Target, a nuclear transport factor 2 family protein from Streptomyces inhibens: MAVDIDQFVDRYIAVWNEPDPVARRRRIAEVWAADAVELTPEARYQGLEALEERVTSAHNQLVRDGGHLFRSAGDATAHHGAVSFTTHMIPAAGGAIAWTGRTFATLDEDRRIRYEYQFTVDLTKAPA

Starting nanobody (VHH): QVQLVESGGGLVQAGGSLRLSCAASRRAFGVLNVAWFRQAPGKEREFVAKIDFLGSSTTYGDSVKGRFTISRDNAEYLVYLQMDSLKPEDTAVYYCAADSVLDVRRPGEEYNYWGQGTQVTVSS

Here is the predicted structure of the unmutated complex.
């Protein structure tokens, strides 16, 4: 475990908040492995092209147009090459949390995400 | 998984009003686009109205435009369908449906989440 887990989560979150499409693509390649798979309750995204499409669609609707930002909950943990952390979506102008997600991911040798499971969790609860 | 539960259906006389509610899972509500559909016996499912996750864009089917209003209450995690000037032709089971803006929507995939439906019967 040589990963600064808080810095890793900051880089992950920064992808979703990045307004420049060229920088966003670069950040995606720094966070996910080239053959990464992300699983949501609704879909499976494999490879950097699919991930870019997912991140871009979510960013444009939720951040750029929707006036939100993603923030770390500060609860990241890691062991055996796996990381777990919570993300909040909040109005950029302030206010109540609009969405909360929990991420579990496995990392490759270069500390990029190989497999990621993303869950939507209760806004009023934080895991112990 | 997102759960959607409709309520507010019932029997009403022509010319009357009803308000349907769609309760969505609190954990997902802020990222949901929500729509209402209806289906009468022997007919295909018909689009009624939709509202985006911000509440800033609404769209109505031609048969209900001017009579129905869709709205959302983000504090209560509810989407409403206010139905005024009801006609016997509005008799149907009304369904709430949703999709998450977190996922890329593919052509041919309309909505991933559906409620159980609530019956609206308009008597002449």
């Amino acid at each position: 475990m040589a990963v600064d887990i808080d810095q890793f989560v900051d880089r992950y979150i920064a992808v979703w908040n990045e307004p420049d499409p060229v920088a966003r693509r670069r950040r995606i390649a720094e966070v996910w492995a080239a053959d990464a798979v992300e699983l949501t309750p609704e879909a499976r995204y494999q490879g950097l092209e699919a991930l870019e499409e997912r991140v871009t669609s979510a960013h444009n609707q939720l951040v750029r147009d929707g006036g939100h930002l993603f923030r770390s909950a500060g609860d990241a943990t890691a062991h055996h090459g796996a990381v777990s952390f919570t993300t909040h979506m909040i109005p950029a102008a302030g206010g109540a949390i609009a969405w909360t997600g929990r991420t579990f991911a496995t990392l490759d040798e270069d500390r990029r995400i190989r497999y990621e499971y993303q869950f939507t969790v209760d806004l009023t609860k934080a895991p112990a | 998984q997102v759960q959607l539960v409709e309520s507010g259906g019932g029997l009403v006389q022509a010319g009357g009003s009803l308000r349907l509610s769609c309760a969505a899972s609190r954990r997902a509500f802020g990222v949901l686009n929500v729509a209402w559909f209806r289906q009468a016996p022997g007919k295909e499912r018909e689009f009624v109205a939709k509202i985006d996750f911000l509440g800033s864009s609404t769209t109505y089917g031609d048969s209900v435009k001017g009579r129905f209003t869709i709205s959302r209450d983000n504090a209560e995690y509810l989407v409403y369908l206010q139905m005024d000037s009801l006609k016997p032709e509005d008799t149907a089971v009304y369904y709430c449906a949703a999709d998450s803006v977190l996922d890329v929507r593919r052509p041919g995939e309309e909505y991933n989440y559906w409620g159980q439906g609530t019956q609206v019967t308009v008597s002449s």

The site combined a nonpolar patch on the target (L62, M89, W99) with a polar stretch (T40, E42, Y45, E53, R54). The binder's CDR3 spanned both, while CDR1 met the nonpolar patch and CDR2 lay against target Q61, L62 and G66. Numbering is sequential along each chain. All structures and changes in binding were computed, and none was measured.

## Design 1: positions 27 and 106

The swaps were R to Q at position 27 in CDR1 and R to K at position 106 in CDR3. R27 had grazed target W99, T100 and T120 through L123; R106 had no lasting contact. Predicted binding was essentially unchanged, and the starting design remained the running best. Q27 hydrogen-bonded to target T100 and lay against V121 and D122, with no evident benefit. K106 stayed free.

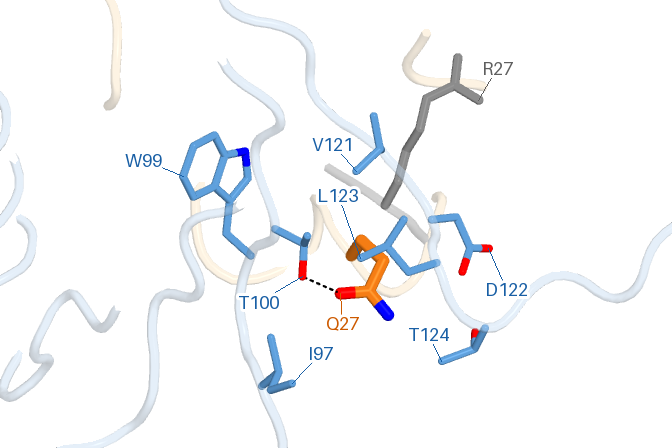
R to Q at position 27, with the old side chain gray, the new one orange and target residues, including T100, V121 and D122, blue. Dashes in these pictures mark polar contacts in a single prediction; the text goes by what most predictions agree on, which may be fewer bonds.

## Design 2: positions 26 and 103

R to Y at position 26 in CDR1 came with D to Q at position 103 in CDR3. R26 had no regular partner, while D103 had hydrogen-bonded to target T40 and Y45 and formed a salt bridge with R54. Predicted affinity was far lower, and neither swap was kept. No reliable pose emerged. Losing the charge that paired with target R54 was a plausible cause.

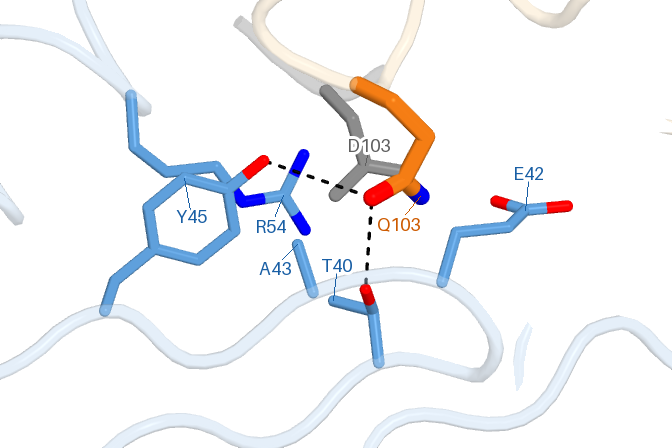
D to Q at position 103, near target T40, Y45 and R54.

## Design 3: positions 27 and 102

This design combined R to M at position 27 with L to Y at position 102 in CDR3. R27 had only brushed the target; L102 had rested on target L62 and W99, its backbone hydrogen-bonded to R54. The pair was strongly disfavored by the calculation and dropped. The binder's placement was uncertain, but a larger, hydroxyl-bearing ring may have fitted poorly where leucine had sat.

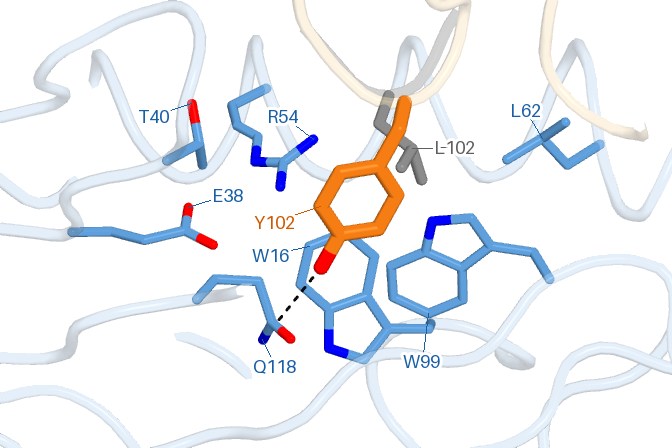
L to Y at position 102, among target R54, L62 and W99.

## Design 4: positions 54 and 100

The swaps were L to T at position 54 in CDR2 and S to R at position 100 in CDR3. L54 had lain against target G66, and S100 had lightly touched target E42. Predicted binding was greatly reduced, so the running best stood. The complex could not be modelled with confidence. Arginine may have been too bulky for serine's place.

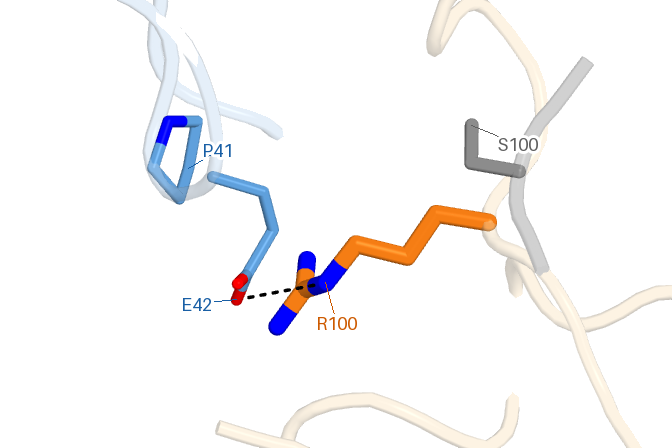
S to R at position 100, beside target P41 and E42.

## Design 5: positions 30 and 112

G to L at position 30 in CDR1 accompanied N to Y at position 112 in CDR3. G30 had skimmed target M89 and A98, and N112 had leaned on target E42. Predicted affinity was higher, and this became the running best. L30 packed against target A98, while Y112 covered target P41 and E42 and hydrogen-bonded to the P41 backbone. Both larger side chains probably buried more surface, though their contributions could not be separated.

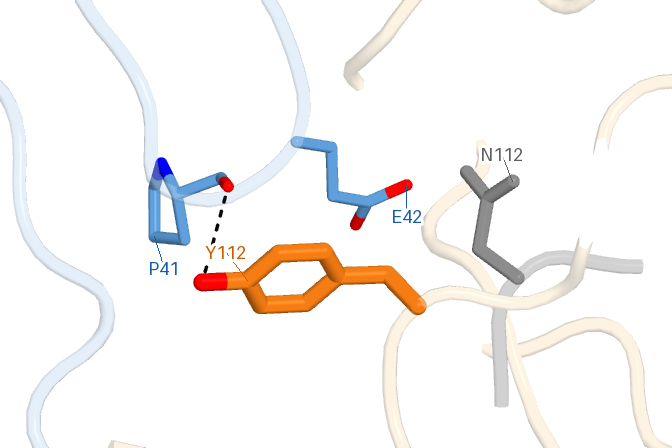
N to Y at position 112, beside target P41 and E42.

## Design 6: positions 102 and 112

Next came L to W at position 102 and Y to R at position 112. L102 had nestled against target L62, F70 and W99, and Y112 against target P41 and E42. The design was predicted to bind more weakly and was set aside. The pose shifted: W102 reached target W16 and A58 and kept W99, but left L62 and F70. R112 held no steady contact. Either the indole's bulk or the missing tyrosine could have been responsible.

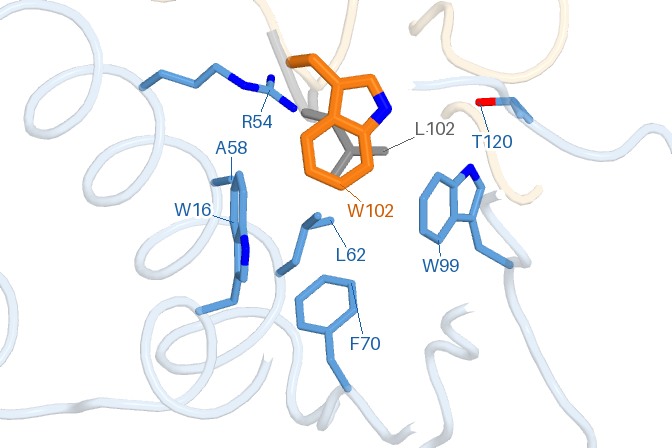
L to W at position 102, among target W16, A58, L62, F70 and W99.

## Design 7: positions 100 and 104

Both swaps lay in CDR3: S to H at position 100 and V to Y at position 104. S100 had a backbone hydrogen bond to target E42, and V104 had packed against target Y45, E53 and R54. The predicted effect was negative, and neither was retained. H100 met target W99 and T120 instead of E42. Y104 kept a backbone bond to target Y45 but lost valine's packing. These losses may have outweighed the new contacts.

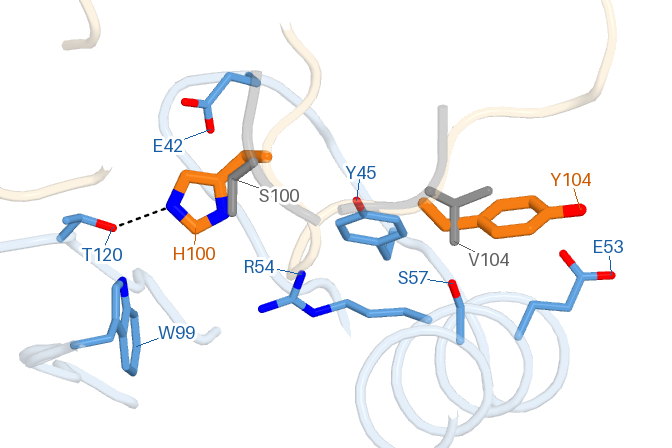
V to Y at position 104 and S to H at position 100, with target E42, Y45, R54 and W99.

## Design 8: positions 99 and 100

D to E at position 99 in CDR3 was paired with S to R at position 100. D99 had just reached target E42, the backbone hydrogen-bond partner of binder S100. Predicted affinity was much lower, and the pair was discarded. No dependable pose was found. Design 4 had shared R100 and fared similarly, which cast suspicion on arginine without isolating it.

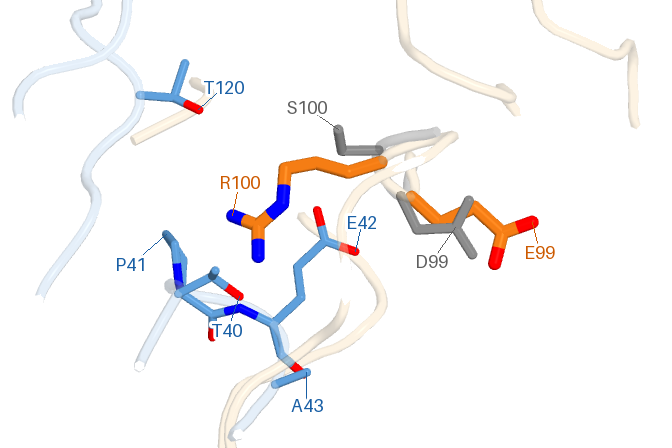
S to R at position 100 and D to E at position 99, laid onto the earlier pose near target P41 and E42.

## Design 9: positions 31 and 112

The swaps were V to L at position 31 in CDR1 and Y to V at position 112. V31 had sat against target L62, M89 and W99, and Y112 against target P41 and E42. Predicted binding was sharply reduced, leaving the running best in place. L31 retained only target W99, and V112 only target E42. Leucine perhaps matched the patch's shape less well, and valine lacked tyrosine's reach and hydroxyl.

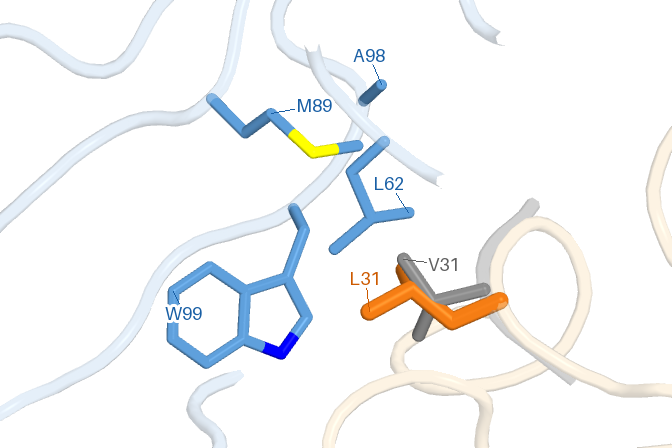
V to L at position 31, near target L62, M89 and W99.

## Design 10: positions 26 and 34

CDR1 received R to M at position 26 and V to M at position 34. R26 had grazed target I97 and A98, and V34 had no persistent contact. This design was predicted to bind more tightly and became the running best. M26 lay against target T124, while M34 stayed off the interface. Added nonpolar contact or altered packing within the binder might have helped; the contacts did not settle which.

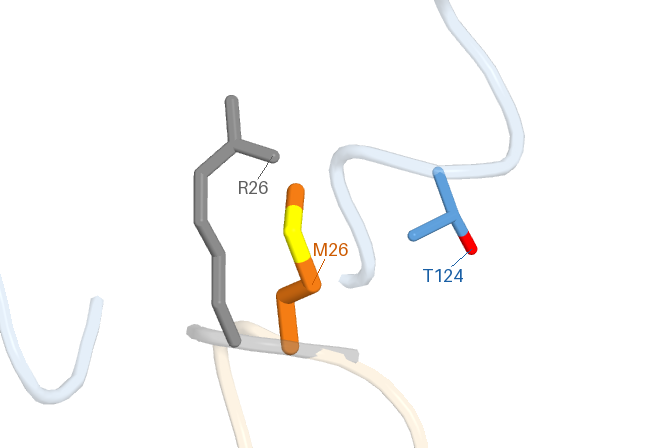
R to M at position 26, beside target T124.

## Design 11: positions 30 and 103

L to A at position 30 came with D to N at position 103. L30 had touched target A98, and D103 had bonded to target T40, Y45 and R54. The calculation disfavored the pair, which was not kept. A30 still touched target A98. N103 kept the hydrogen bond to target Y45 but lost the T40 bond and R54 salt bridge. Since asparagine is close to aspartate in shape, the missing charge was a likely contributor.

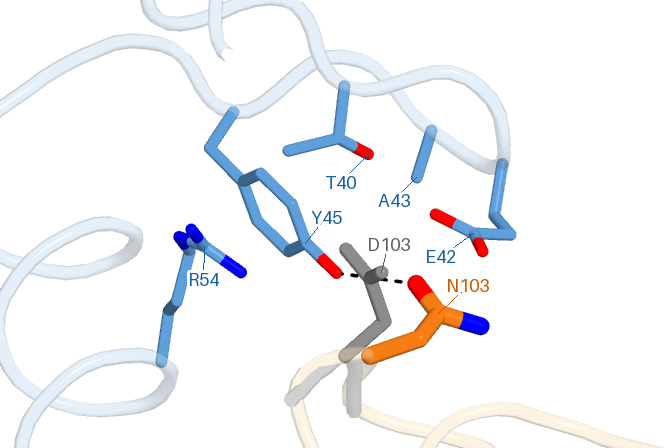
D to N at position 103, near target T40, Y45 and R54.

## Design 12: positions 27 and 102

The swaps were R to Y at position 27 and L to N at position 102. R27 had hydrogen-bonded to target T100 and touched I97 and L123; L102 had contacted target L62, F70 and W99. The predicted effect was strongly negative, and both were dropped. The binding geometry was unresolved. A polar amide probably suited leucine's nonpolar surroundings poorly, though losing R27 may also have mattered.

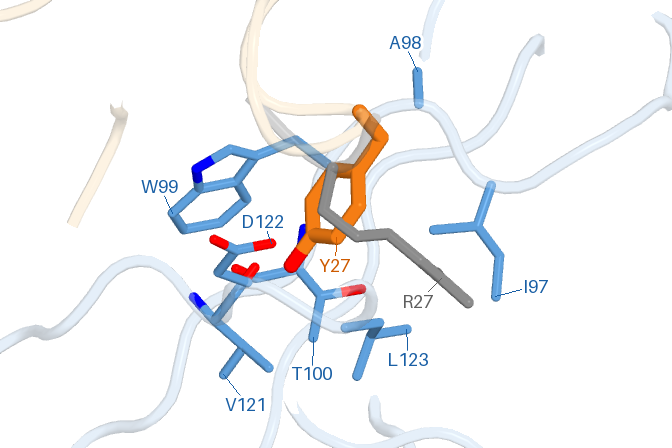
R to Y at position 27, laid onto the earlier pose near target I97, T100 and L123.

## Design 13: positions 33 and 53

N to D at position 33 in CDR1 was joined by F to V at position 53 in CDR2. N33 had no stable partner, and F53 had rested on target Q61 and L62. Predicted binding was improved, and both swaps entered the running best. D33 only brushed target Q61, and V53 only brushed target Q61 and L62. Binder L54 gained contact with target D65, while binder D99 came near the like-charged target E42. These contacts did not readily explain the gain.

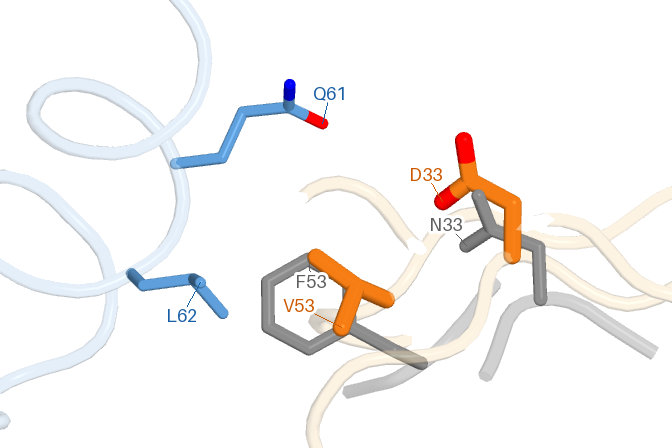
F to V at position 53 and N to D at position 33, near target Q61 and L62.

## Design 14: positions 28 and 100

This design carried A to V at position 28 in CDR1 and S to Y at position 100. A28 had skimmed target A98, W99 and T120, and S100 had its backbone bond to target E42. It was predicted to bind far more weakly and went no further. No trustworthy pose resulted. Crowding was a possible cause, consistent with the other large residues tried at position 100.

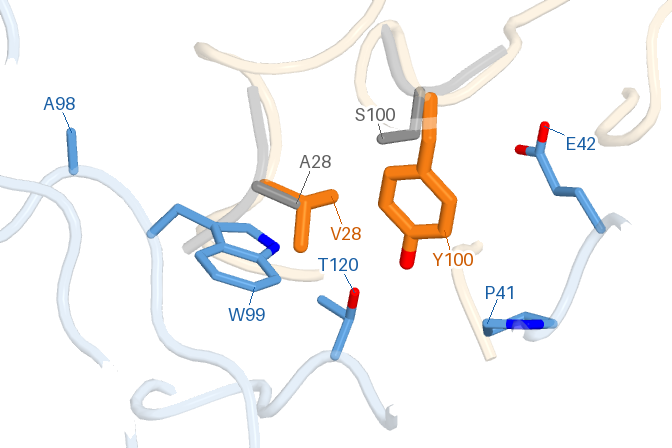
S to Y at position 100 and A to V at position 28, with target E42, A98, W99 and T120.

## Design 15: positions 53 and 103

V to I at position 53 accompanied D to S at position 103. V53 had grazed target Q61 and L62, and D103 had bonded to target T40, Y45 and R54. Predicted affinity was far lower, so the running best held. I53 packed against target Q61 and L62, while S103 traded aspartate's bonds for a hydrogen bond to target E42. Losing the carboxylate again seemed the likelier cause.

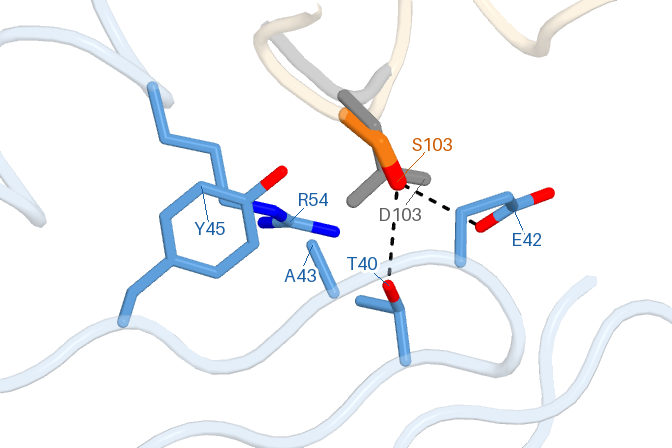
D to S at position 103, near target T40, E42, Y45 and R54.

## Design 16: positions 53 and 102

The swaps were V to F at position 53 and L to E at position 102. V53 had lightly touched target Q61 and L62, and L102 had lain against target L62, F70 and W99. The calculation heavily disfavored this design, and it was discarded. Its pose was uncertain. Earlier designs had accommodated F53, so placing a charge against the nonpolar patch was the stronger suspect.

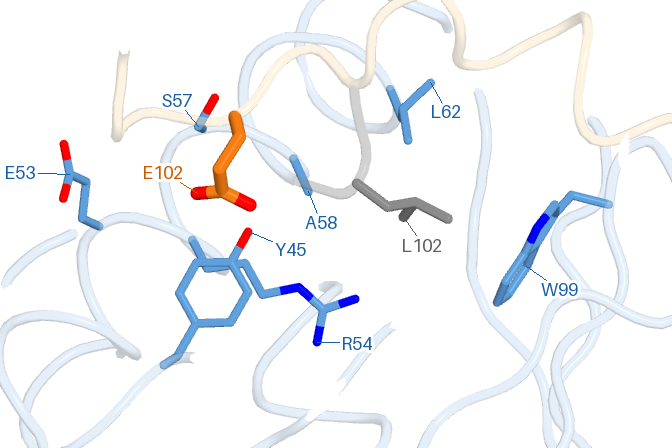
L to E at position 102, laid onto the earlier pose near target R54, L62 and W99.

## Design 17: positions 54 and 106

L to F at position 54 was combined with R to K at position 106. L54 had leaned on target D65, and R106 by now formed a salt bridge with target E53. Predicted binding was reduced, and neither swap was kept. F54 lay against target Q61 and G66 instead, and K106 made no lasting contact. The lost salt bridge may have mattered: design 1, with no steady bridge to lose, had tolerated lysine.

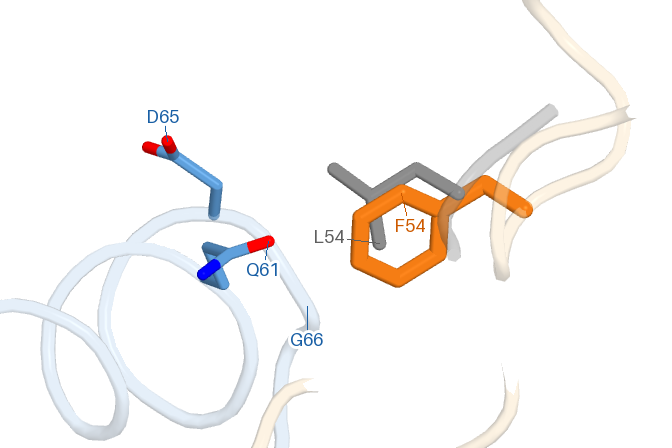
L to F at position 54, near target Q61, D65 and G66.

## The overall best

Design 13 was the overall best, with predicted affinity far higher than the start. It carried L30 and Y112 from design 5, M26 and M34 from design 10, and its own D33 and V53.

Final sequence: QVQLVESGGGLVQAGGSLRLSCAASMRAFLVLDMAWFRQAPGKEREFVAKIDVLGSSTTYGDSVKGRFTISRDNAEYLVYLQMDSLKPEDTAVYYCAADSVLDVRRPGEEYYYWGQGTQVTVSS

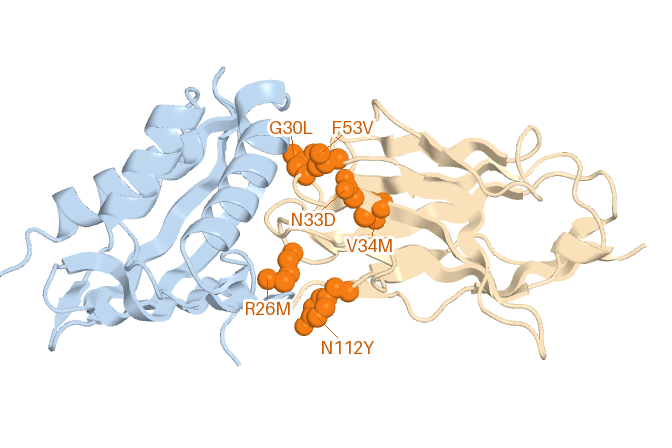
The whole final complex, with the target pale blue, the binder pale orange and side chains that differ from the start as orange spheres.

## What this target wants

The predictions favored an interface centred on CDR3. Position 102 suited a medium-sized nonpolar leucine against target L62, F70 and W99, and position 103 an aspartate bonded to target T40, Y45 and R54. Around them, the calculation preferred a small serine at 100, a compact valine at 104, arginine at 106 facing target E53, and tyrosine at 112 over target P41 and E42. Aliphatic binder residues L30, V31, L54 and V101 supplied further packing.

Swaps always came in pairs, so these single-position preferences remained inferences. On that basis, the predictions favored avoiding loss of the charge at 103, aromatic, polar or charged residues at 102, replacement of tyrosine at 112, and larger side chains at 31, 100 and 104.